Target, an archaeal iron-sulfur cluster assembly accessory protein: MVLVTERAVEELKKTLKAENKEEFGIKLYISSAGCHGPSYGMAVAEKAEDGEKVITSNGIKLFLTEQIETYLDGFELDFVETEYGAGFTVYNPNETASSCDSGCSSCH

Starting design, an 81-residue minibinder: SNRRYKAWINIDSVEDAEYLAENFKDKSEEVYQRLKELAERVRRKGRGMIPIFVTEDLLDDLIEIRQKLPNMQLMFLELGN

Modelled complex:
Amino acid sequence: MVLVTERAVEELKKTLKAENKEEFGIKLYISSAGCHGPSYGMAVAEKAEDGEKVITSNGIKLFLTEQIETYLDGFELDFVETEYGAGFTVYNPNETASSCDSGCSSCH
Amino acid sequence: SNRRYKAWINIDSVEDAEYLAENFKDKSEEVYQRLKELAERVRRKGRGMIPIFVTEDLLDDLIEIRQKLPNMQLMFLELGN
């Protein structure tokens, strides 16, 4: 199961409020995948679509398919604030190495 | 097709950030200037992370360019119309 941190929930709720969609949830999905790993997308959604599960974390609803839920098992959606900026991240805290380790040299 | 996105871009190479910015010079002055700011932040801090508002077409360009820049991280949130 993906963990949405309290910091991430706070930022998502601010975004929902700014769009006048406080009662909506967030659909989480993978936009593209390649040699350098996936891009992650989020979308404001009023309700889960057929085949999507509803997960509530710290008062925010997430909508994701069983496939995405399985892929992101153990991952974290966080909002980080650093001296070089702030933003959302999705990462696996149990795996810090690139998915294209020594094998990425063969990606071209 | 007027969907709006908020994108978070995280990058650690001045060369990559400048390459990214130049791809938007003739597409959107606002995006171009924001990406030039990102490049300057990378130059000063060794890494930069910014949010930027983009249309669907500009997001598609970001996703395409990201496939060429292995150290670029991209995350986005669809805001709707």
């Amino acid at each position: 199961m993906v963990l949405v941190t309290e910091r991430a929930v706070e930022e998502l709720k601010k975004t929902l409020k700014a769009e006048n969609k406080e009662e909506f949830g967030i659909k989480l999905y993978i936009s593209s995948a390649g040699c350098h790993g996936p891009s992650y997308g989020m979308a404001v959604a009023e309700k889960a679509e057929d085949g999507e599960k509803v997960i509530t974390s710290n008062g925010i609803k997430l909508f994701l398919t069983e496939q995405i839920e399985t892929y992101l098992d153990g991952f974290e959606l966080d909002f980080v604030e650093t001296e070089y900026g702030a933003g959302f991240t999705v990462y696996n805290p149990n795996e810090t190495a690139s998915s294209c380790d020594s094998g990425c040299s063969s990606c071209h | 097709s007027n969907r709006r996105y908020k994108a978070w871009i995280n990058i650690d190479s001045v060369e990559d950030a400048e390459y990214l910015a130049e791809n938007f010079k003739d597409k959107s002055e606002e995006v171009y200037q924001r990406l030039k700011e990102l490049a300057e932040r990378v130059r000063r801090k060794g890494r930069g992370m910014i949010p930027i508002f983009v249309t669907e077409d500009l997001l598609d360009d970001l996703i395409e360019i990201r496939q060429k820049l292995p150290n670029m991280q991209l995350m986005f949130l669809e805001l709707g119309n």

The site covers two neighbouring parts of the target. The binder's third strand pairs with the target strand around Tyr40 to Val44, near the helix carrying Thr15 and Glu19, while its first and second strands meet the target segment from Tyr84 to Phe88. All structures and binding outcomes here come from computational prediction, and none is an experimental measurement. Substitutions are always in the binder. Each design is built on and compared with the reference, the best design so far, initially the starting sequence.

## Design 1

Arg47 to Met with Met49 to Tyr is predicted to weaken binding. Loop position 47 rests on target Tyr84 either way. In the second strand, Tyr49 adds a hydrogen bond to the backbone of target Phe88 but gives up methionine's packing on target Val80 and Tyr84. A rigid ring may fit here less well than a flexible chain.

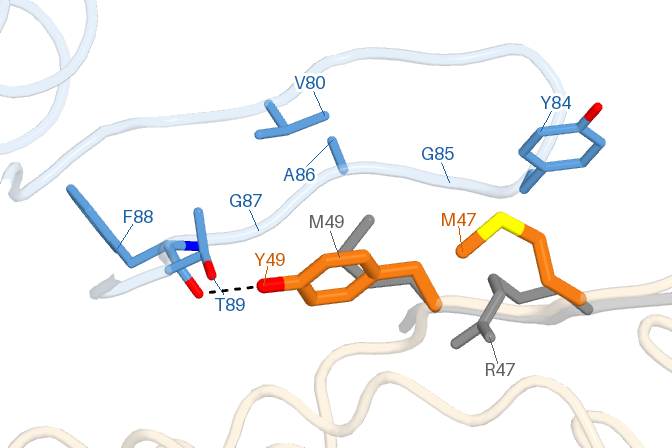
Met49 to Tyr and Arg47 to Met near target Val80, Tyr84 and Phe88, with old side chains gray, new ones orange and target residues blue. Throughout, dashed lines are the polar contacts of just the one model drawn; the discussion ignores those that don't recur across predictions.

## Design 2

With Arg4 to Lys and Leu74 to Ser, predicted affinity falls sharply. No reliable binding mode emerges. In the reference, Arg4, in a loop, forms a salt bridge with target Glu19, and third-strand Leu74 only grazes target Ser39 and Tyr40. These contacts do not show which substitution is responsible.

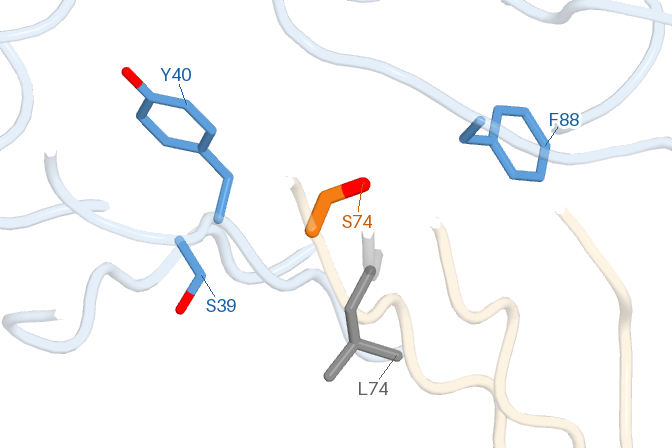
Leu74 to Ser beside target Ser39, Tyr40 and Phe88.

## Design 3

Lys45 to His with Phe76 to Val is predicted to boost binding. In the second helix, Lys45 hardly reaches target Glu83 and Tyr84, whereas His45 packs against both and hydrogen-bonds to the Glu83 backbone. Third-strand Val76 loses phenylalanine's packing around target Tyr29 and Ser31 but stays paired with the target Met42 backbone. Histidine's new contacts and valine's preference for strands may both help. This design becomes the reference.

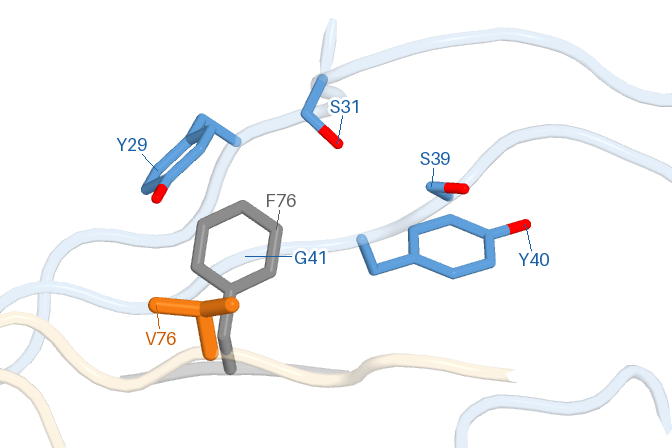
Phe76 to Val near target Tyr29, Ser31 and Tyr40.

## Design 4

Combining His45 to Tyr and Leu79 to Glu makes computed binding go down steeply. The complex cannot be placed with confidence. Leu79, just beyond the third strand, lies against target Glu19 in the reference, so a glutamate could be repelled there. Tyrosine may also be too large to reproduce the fit of His45.

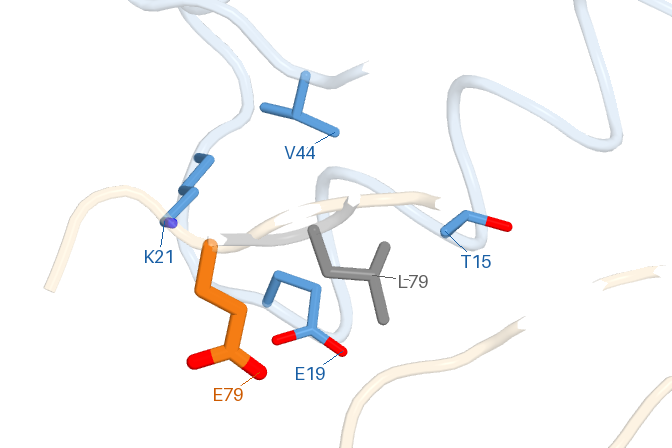
Leu79 to Glu near target Thr15, Glu19 and Lys21.

## Design 5

The design carrying Asn10 to Ser and Leu77 to Phe is predicted to bind worse. First-strand position 10 loses a faint contact with target Tyr84. Third-strand Leu77 sits on target Thr15, Met42 and Ala43; phenylalanine leaves Ala43 and reaches target Leu12, Ile26 and Val44. The binder shifts, suggesting that the ring enters this hydrophobic patch at a cost to the overall fit.

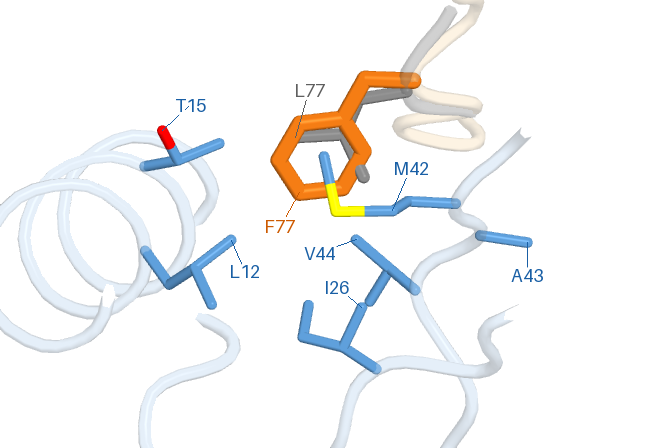
Leu77 to Phe among target Leu12, Thr15, Ile26, Met42 and Val44.

## Design 6

Leu77 to Gln and Glu78 to Arg are together predicted to diminish binding. Polar Gln77 retains only target Met42 of leucine's packing partners, and its strand neighbour Arg78 loses the backbone pairing with target Val44. Binder Arg4 and Leu79 also release target Glu19, so this end of the interface appears to loosen.

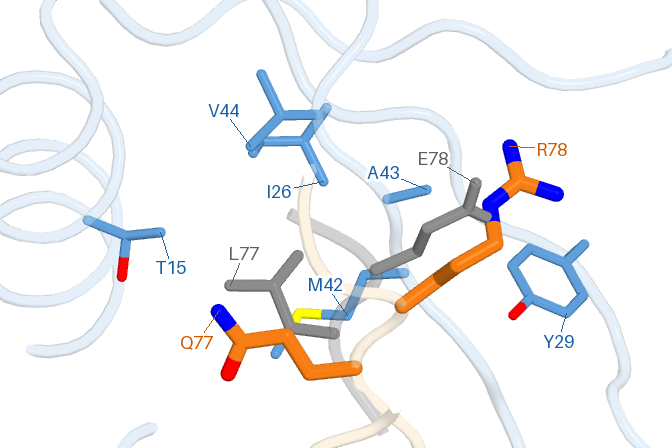
Leu77 to Gln and Glu78 to Arg near target Thr15, Met42, Ala43 and Val44.

## Design 7

Predicted affinity rises with Leu74 to Tyr and Met75 to Val. Leu74 has no lasting contact, but Tyr74 hydrogen-bonds to target Ser31 and Ser32 and packs against Ser31 and Ser39. A ring tipped with a hydroxyl plausibly suits this serine-rich surface. Next along the strand, Val75 keeps target Phe88 while giving up methionine's reach to target Tyr40, Met42 and Val90. Both substitutions enter the reference.

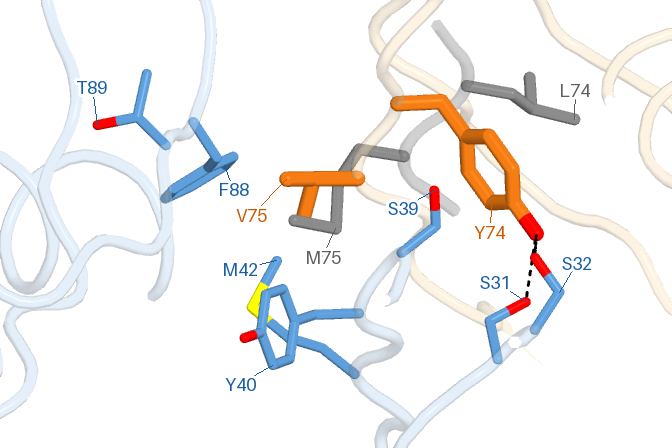
Leu74 to Tyr and Met75 to Val near target Ser31, Ser32, Ser39 and Phe88.

## Design 8

Trp8 to Tyr with Glu78 to Ser is predicted to bind worse. Either ring at first-strand position 8 covers target Gly87 and Phe88, and Ser78 preserves the backbone pairing with target Met42 and Val44. The contacts leave the decline unexplained.

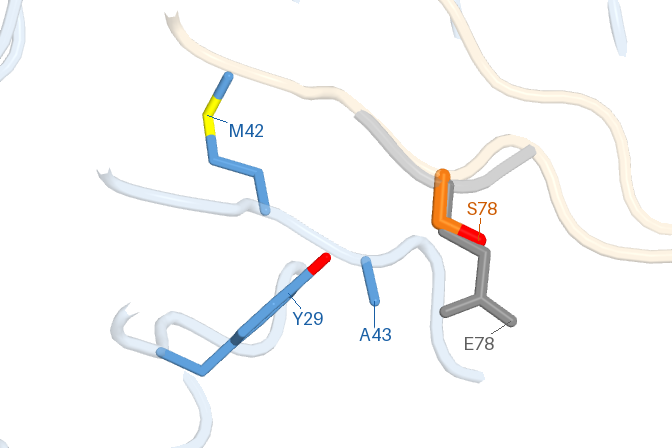
Glu78 to Ser near target Tyr29, Met42 and Ala43.

## Design 9

Arg66 to Lys and Tyr74 to Leu are predicted to weaken binding greatly. From the third helix, Arg66 hydrogen-bonds to target Ser39 and the backbone of Ala33 and Gly37; lysine reaches only the backbone of target His36 and Gly37. Leu74, lacking a hydroxyl, loses the bonds to target Ser31 and Ser32. Both changes thin the same polar network.

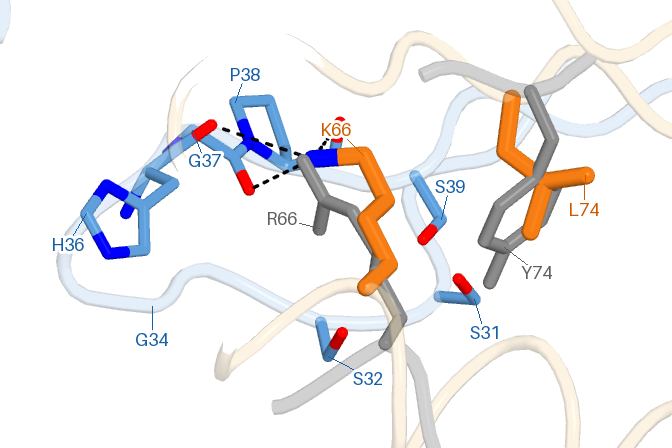
Arg66 to Lys and Tyr74 to Leu near target Ser31, Ser32, Gly37 and Ser39.

## Design 10

Computed binding goes down with Met49 to Val and Ile63 to Phe. Val49 keeps its backbone bond to target Tyr84 but seems too short to cover target Ala86 and Gly87. In the third helix, Phe63 loses isoleucine's slight contact with target Ser31 and Ser32, and binder Arg66 and Tyr74 also lose some of their hold nearby.

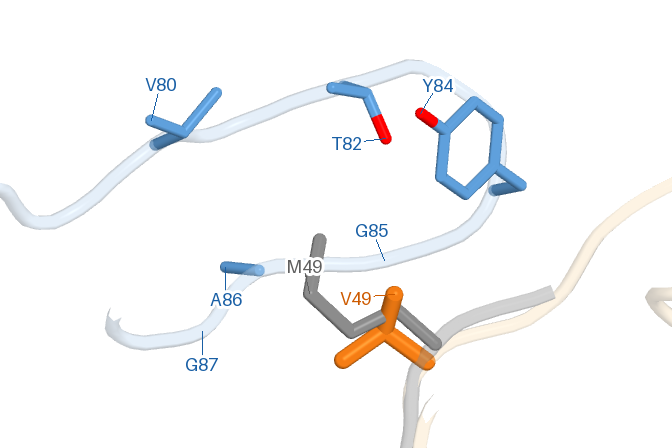
Met49 to Val beside target Tyr84, Gly85, Ala86 and Gly87.

## Design 11

His45 to Glu paired with Tyr74 to Leu is predicted to bind far worse. Glu45 replaces a hydrogen bond to target Glu83 with a close approach of like charges. Leu74 again abandons target Ser31 and Ser32. New contacts from binder Arg41 and Gln67 evidently do not compensate.

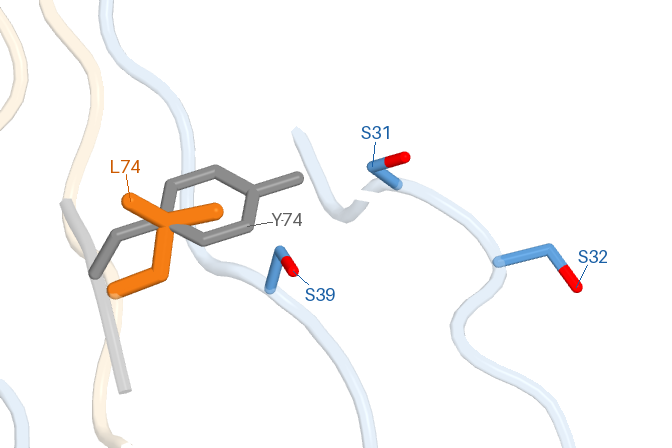
Tyr74 to Leu beside target Ser31, Ser32 and Ser39.

## Design 12

With Tyr74 to Thr and Leu77 to Ile, predicted affinity drops markedly. Threonine has a hydroxyl but makes no steady contact, which suggests that tyrosine's length matters too. Ile77 stays on target Met42 and exchanges target Thr15 for Phe88.

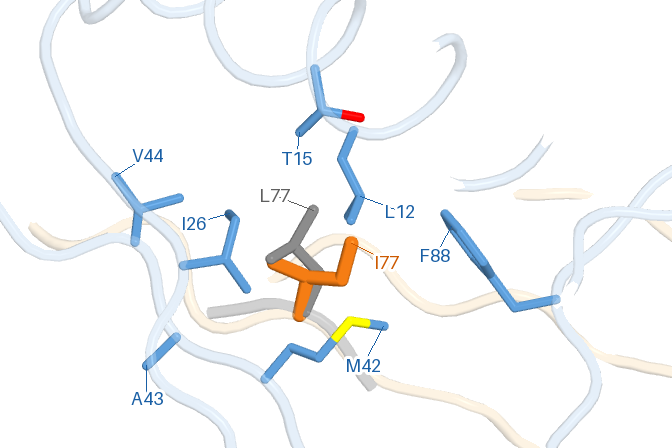
Leu77 to Ile near target Thr15, Met42 and Phe88.

## Design 13

Arg66 to Thr with Glu78 to Leu is predicted to diminish binding substantially. The short Thr66 loses arginine's bonds to the target around Gly37, and Leu78 no longer pairs with target Met42 and Val44. The binder moves, breaking the salt bridge from its Arg4 to target Glu19. Either substitution could start this displacement.

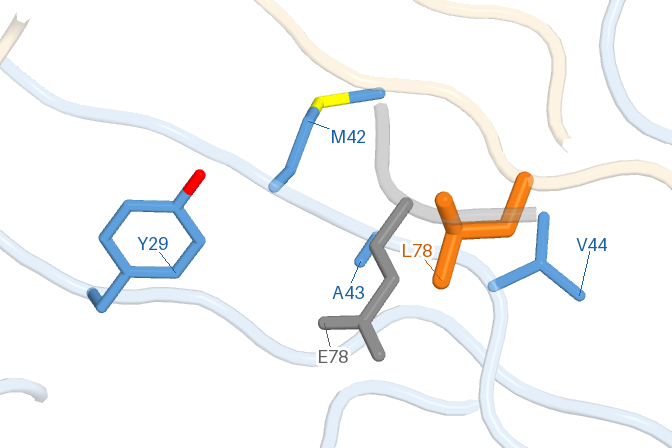
Glu78 to Leu near target Met42, Ala43 and Val44.

## Design 14

Gly48 to Val and Val75 to Tyr send computed binding far down. No dependable arrangement of the complex results. In the reference, second-strand Gly48 skims target Tyr84 and Val75 rests on target Phe88. Added bulk at either position may obstruct the approach.

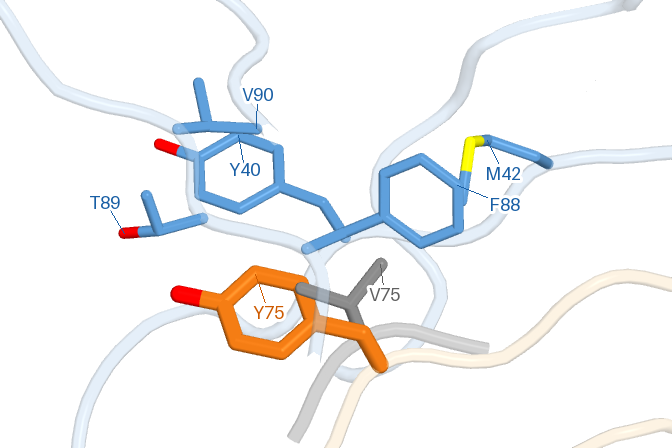
Val75 to Tyr near target Tyr40, Met42 and Phe88.

## Design 15

Predicted affinity falls with Arg41 to Lys and Arg47 to Gln. Second-helix position 41 remains at the fringe of target Tyr84 and Gly85, and Gln47 still lies on Tyr84. The contacts offer no explanation, although removing a positive charge near acidic target Glu83 could matter.

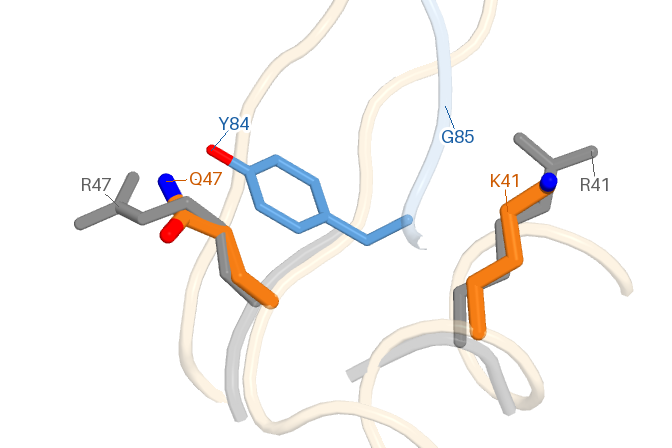
Arg47 to Gln and Arg41 to Lys beside target Tyr84 and Gly85.

## Design 16

Arg4 to Val with Arg47 to Glu is predicted to weaken binding. Uncharged Val4 cannot form the salt bridge with target Glu19. Glu47 gains a hydrogen bond to target Tyr84, but binder His45 loses its bond to target Glu83. Both substitutions take positive charge from acidic parts of the site, a possible cause.

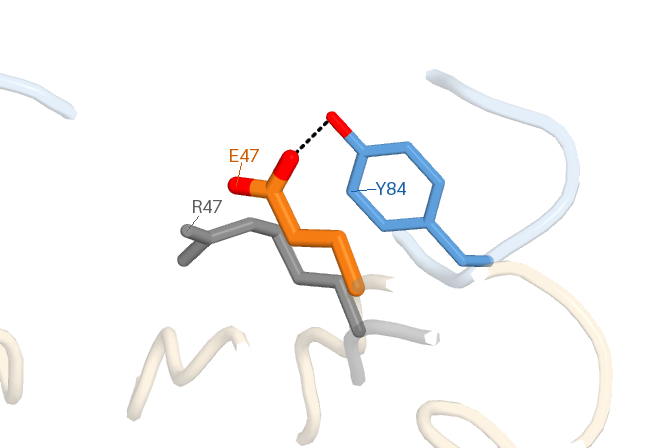
Arg47 to Glu beside target Tyr84.

## Design 17

Trp8 to Tyr with Ser28 to Asp is predicted to strengthen binding. Tyr8 covers target Gly87 and Phe88 as tryptophan does, and loop position 28 has no steady target contact before or after. Binder Glu78 now packs against and hydrogen-bonds to target Tyr29, although binder Arg4 nears the like-charged target Lys21. The benefit may be indirect, and since Tyr8 also appears in Design 8, it cannot be credited to tyrosine alone. This design becomes the reference.

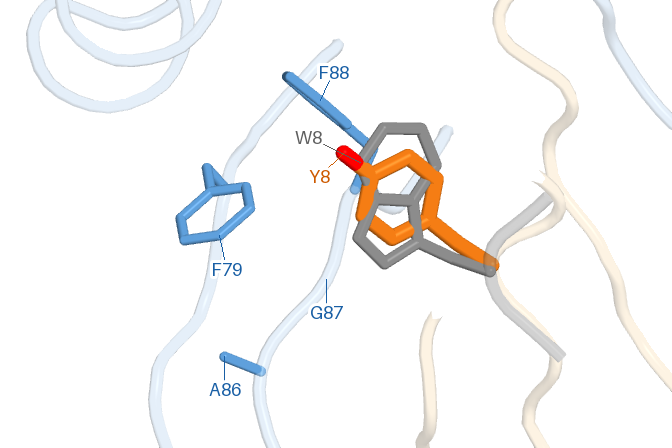
Trp8 to Tyr near target Phe79, Gly87 and Phe88.

## Design 18

Arg66 to Lys with Glu78 to Ser leaves predicted binding essentially unchanged. Lys66 loses the bond to the target Gly37 backbone, and Ser78 loses target Tyr29 while preserving the strand pairing. Neither side-chain interaction therefore seems essential here, which points to the loss of Tyr74 as the likelier cause in Design 9. The reference is retained.

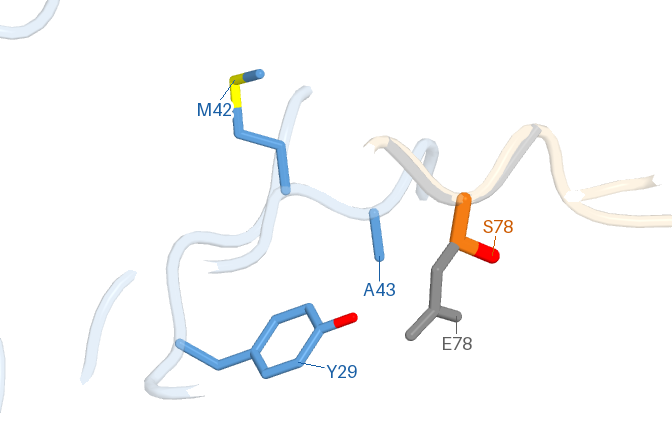
Glu78 to Ser beside target Tyr29, Met42 and Ala43.

## Design 19

The design with Arg41 to Ala and Val75 to Ile is predicted to bind much worse. The binder shifts: Ala41 moves from near target Tyr84 onto target Tyr29, and Ile75 leaves target Phe88 for Ala86 and Gly87. Binder Arg66 and Tyr74 lose their bonds to target Gly37 and Ser31, respectively. The rearrangement cannot be assigned to one substitution.

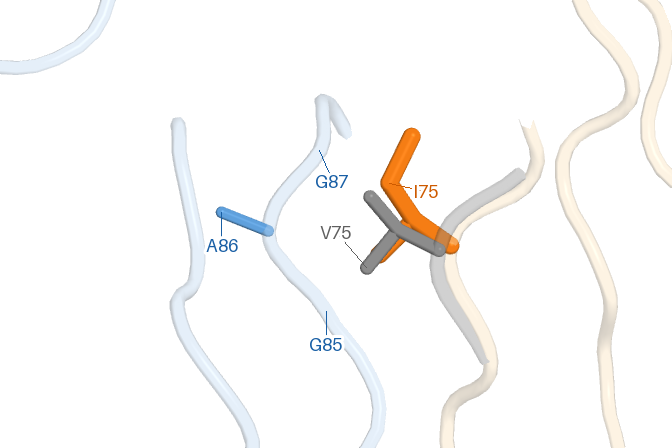
Val75 to Ile near target Gly85, Ala86 and Gly87, with the old binder laid onto the new pose.

## Final design and preferences of the site

Design 17 is the best overall, with a confidently modelled interface and far better predicted binding than the start. It carries Trp8 to Tyr, Ser28 to Asp, Lys45 to His, Leu74 to Tyr, Met75 to Val and Phe76 to Val.

Final sequence: SNRRYKAYINIDSVEDAEYLAENFKDKDEEVYQRLKELAERVRRHGRGMIPIFVTEDLLDDLIEIRQKLPNMQYVVLELGN

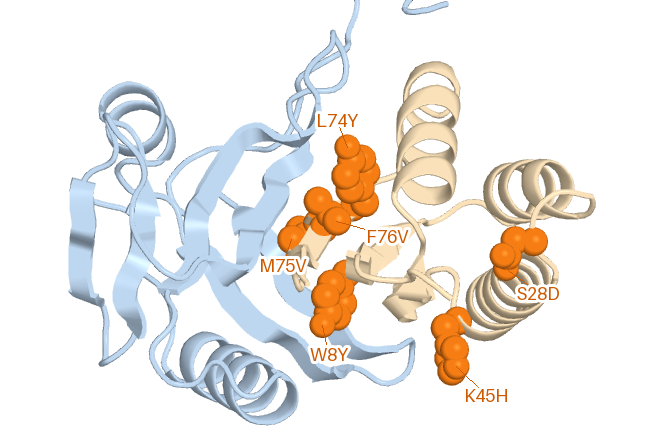
The whole final complex, with the target pale blue, the binder pale orange and side chains that differ from the start as orange spheres.

Because substitutions come in pairs, preferences at single positions are inferences. The predictions favor a binder strand paired, through positions 76 and 78, with the backbone of target Tyr40, Met42 and Val44. Along it they favor tyrosine at 74 to reach the target serines, valine at 75 against target Phe88, valine at 76, and leucine at 77 against target Thr15 and Met42. At 78, keeping the backbone pairing seems more important than the side-chain contacts.

Around target Glu83 to Phe88, they favor binder His45, Arg47, a long flexible Met49 and an aromatic ring at 8. At the edges, they favor binder Arg4 opposite target Glu19 and a long basic side chain at 66 near target Gly37. They disfavor acidic residues at binder positions 45, 47 and 79, which lie near target glutamates, as well as leucine or threonine in place of Tyr74, and larger replacements for Gly48, Val75 or Leu77.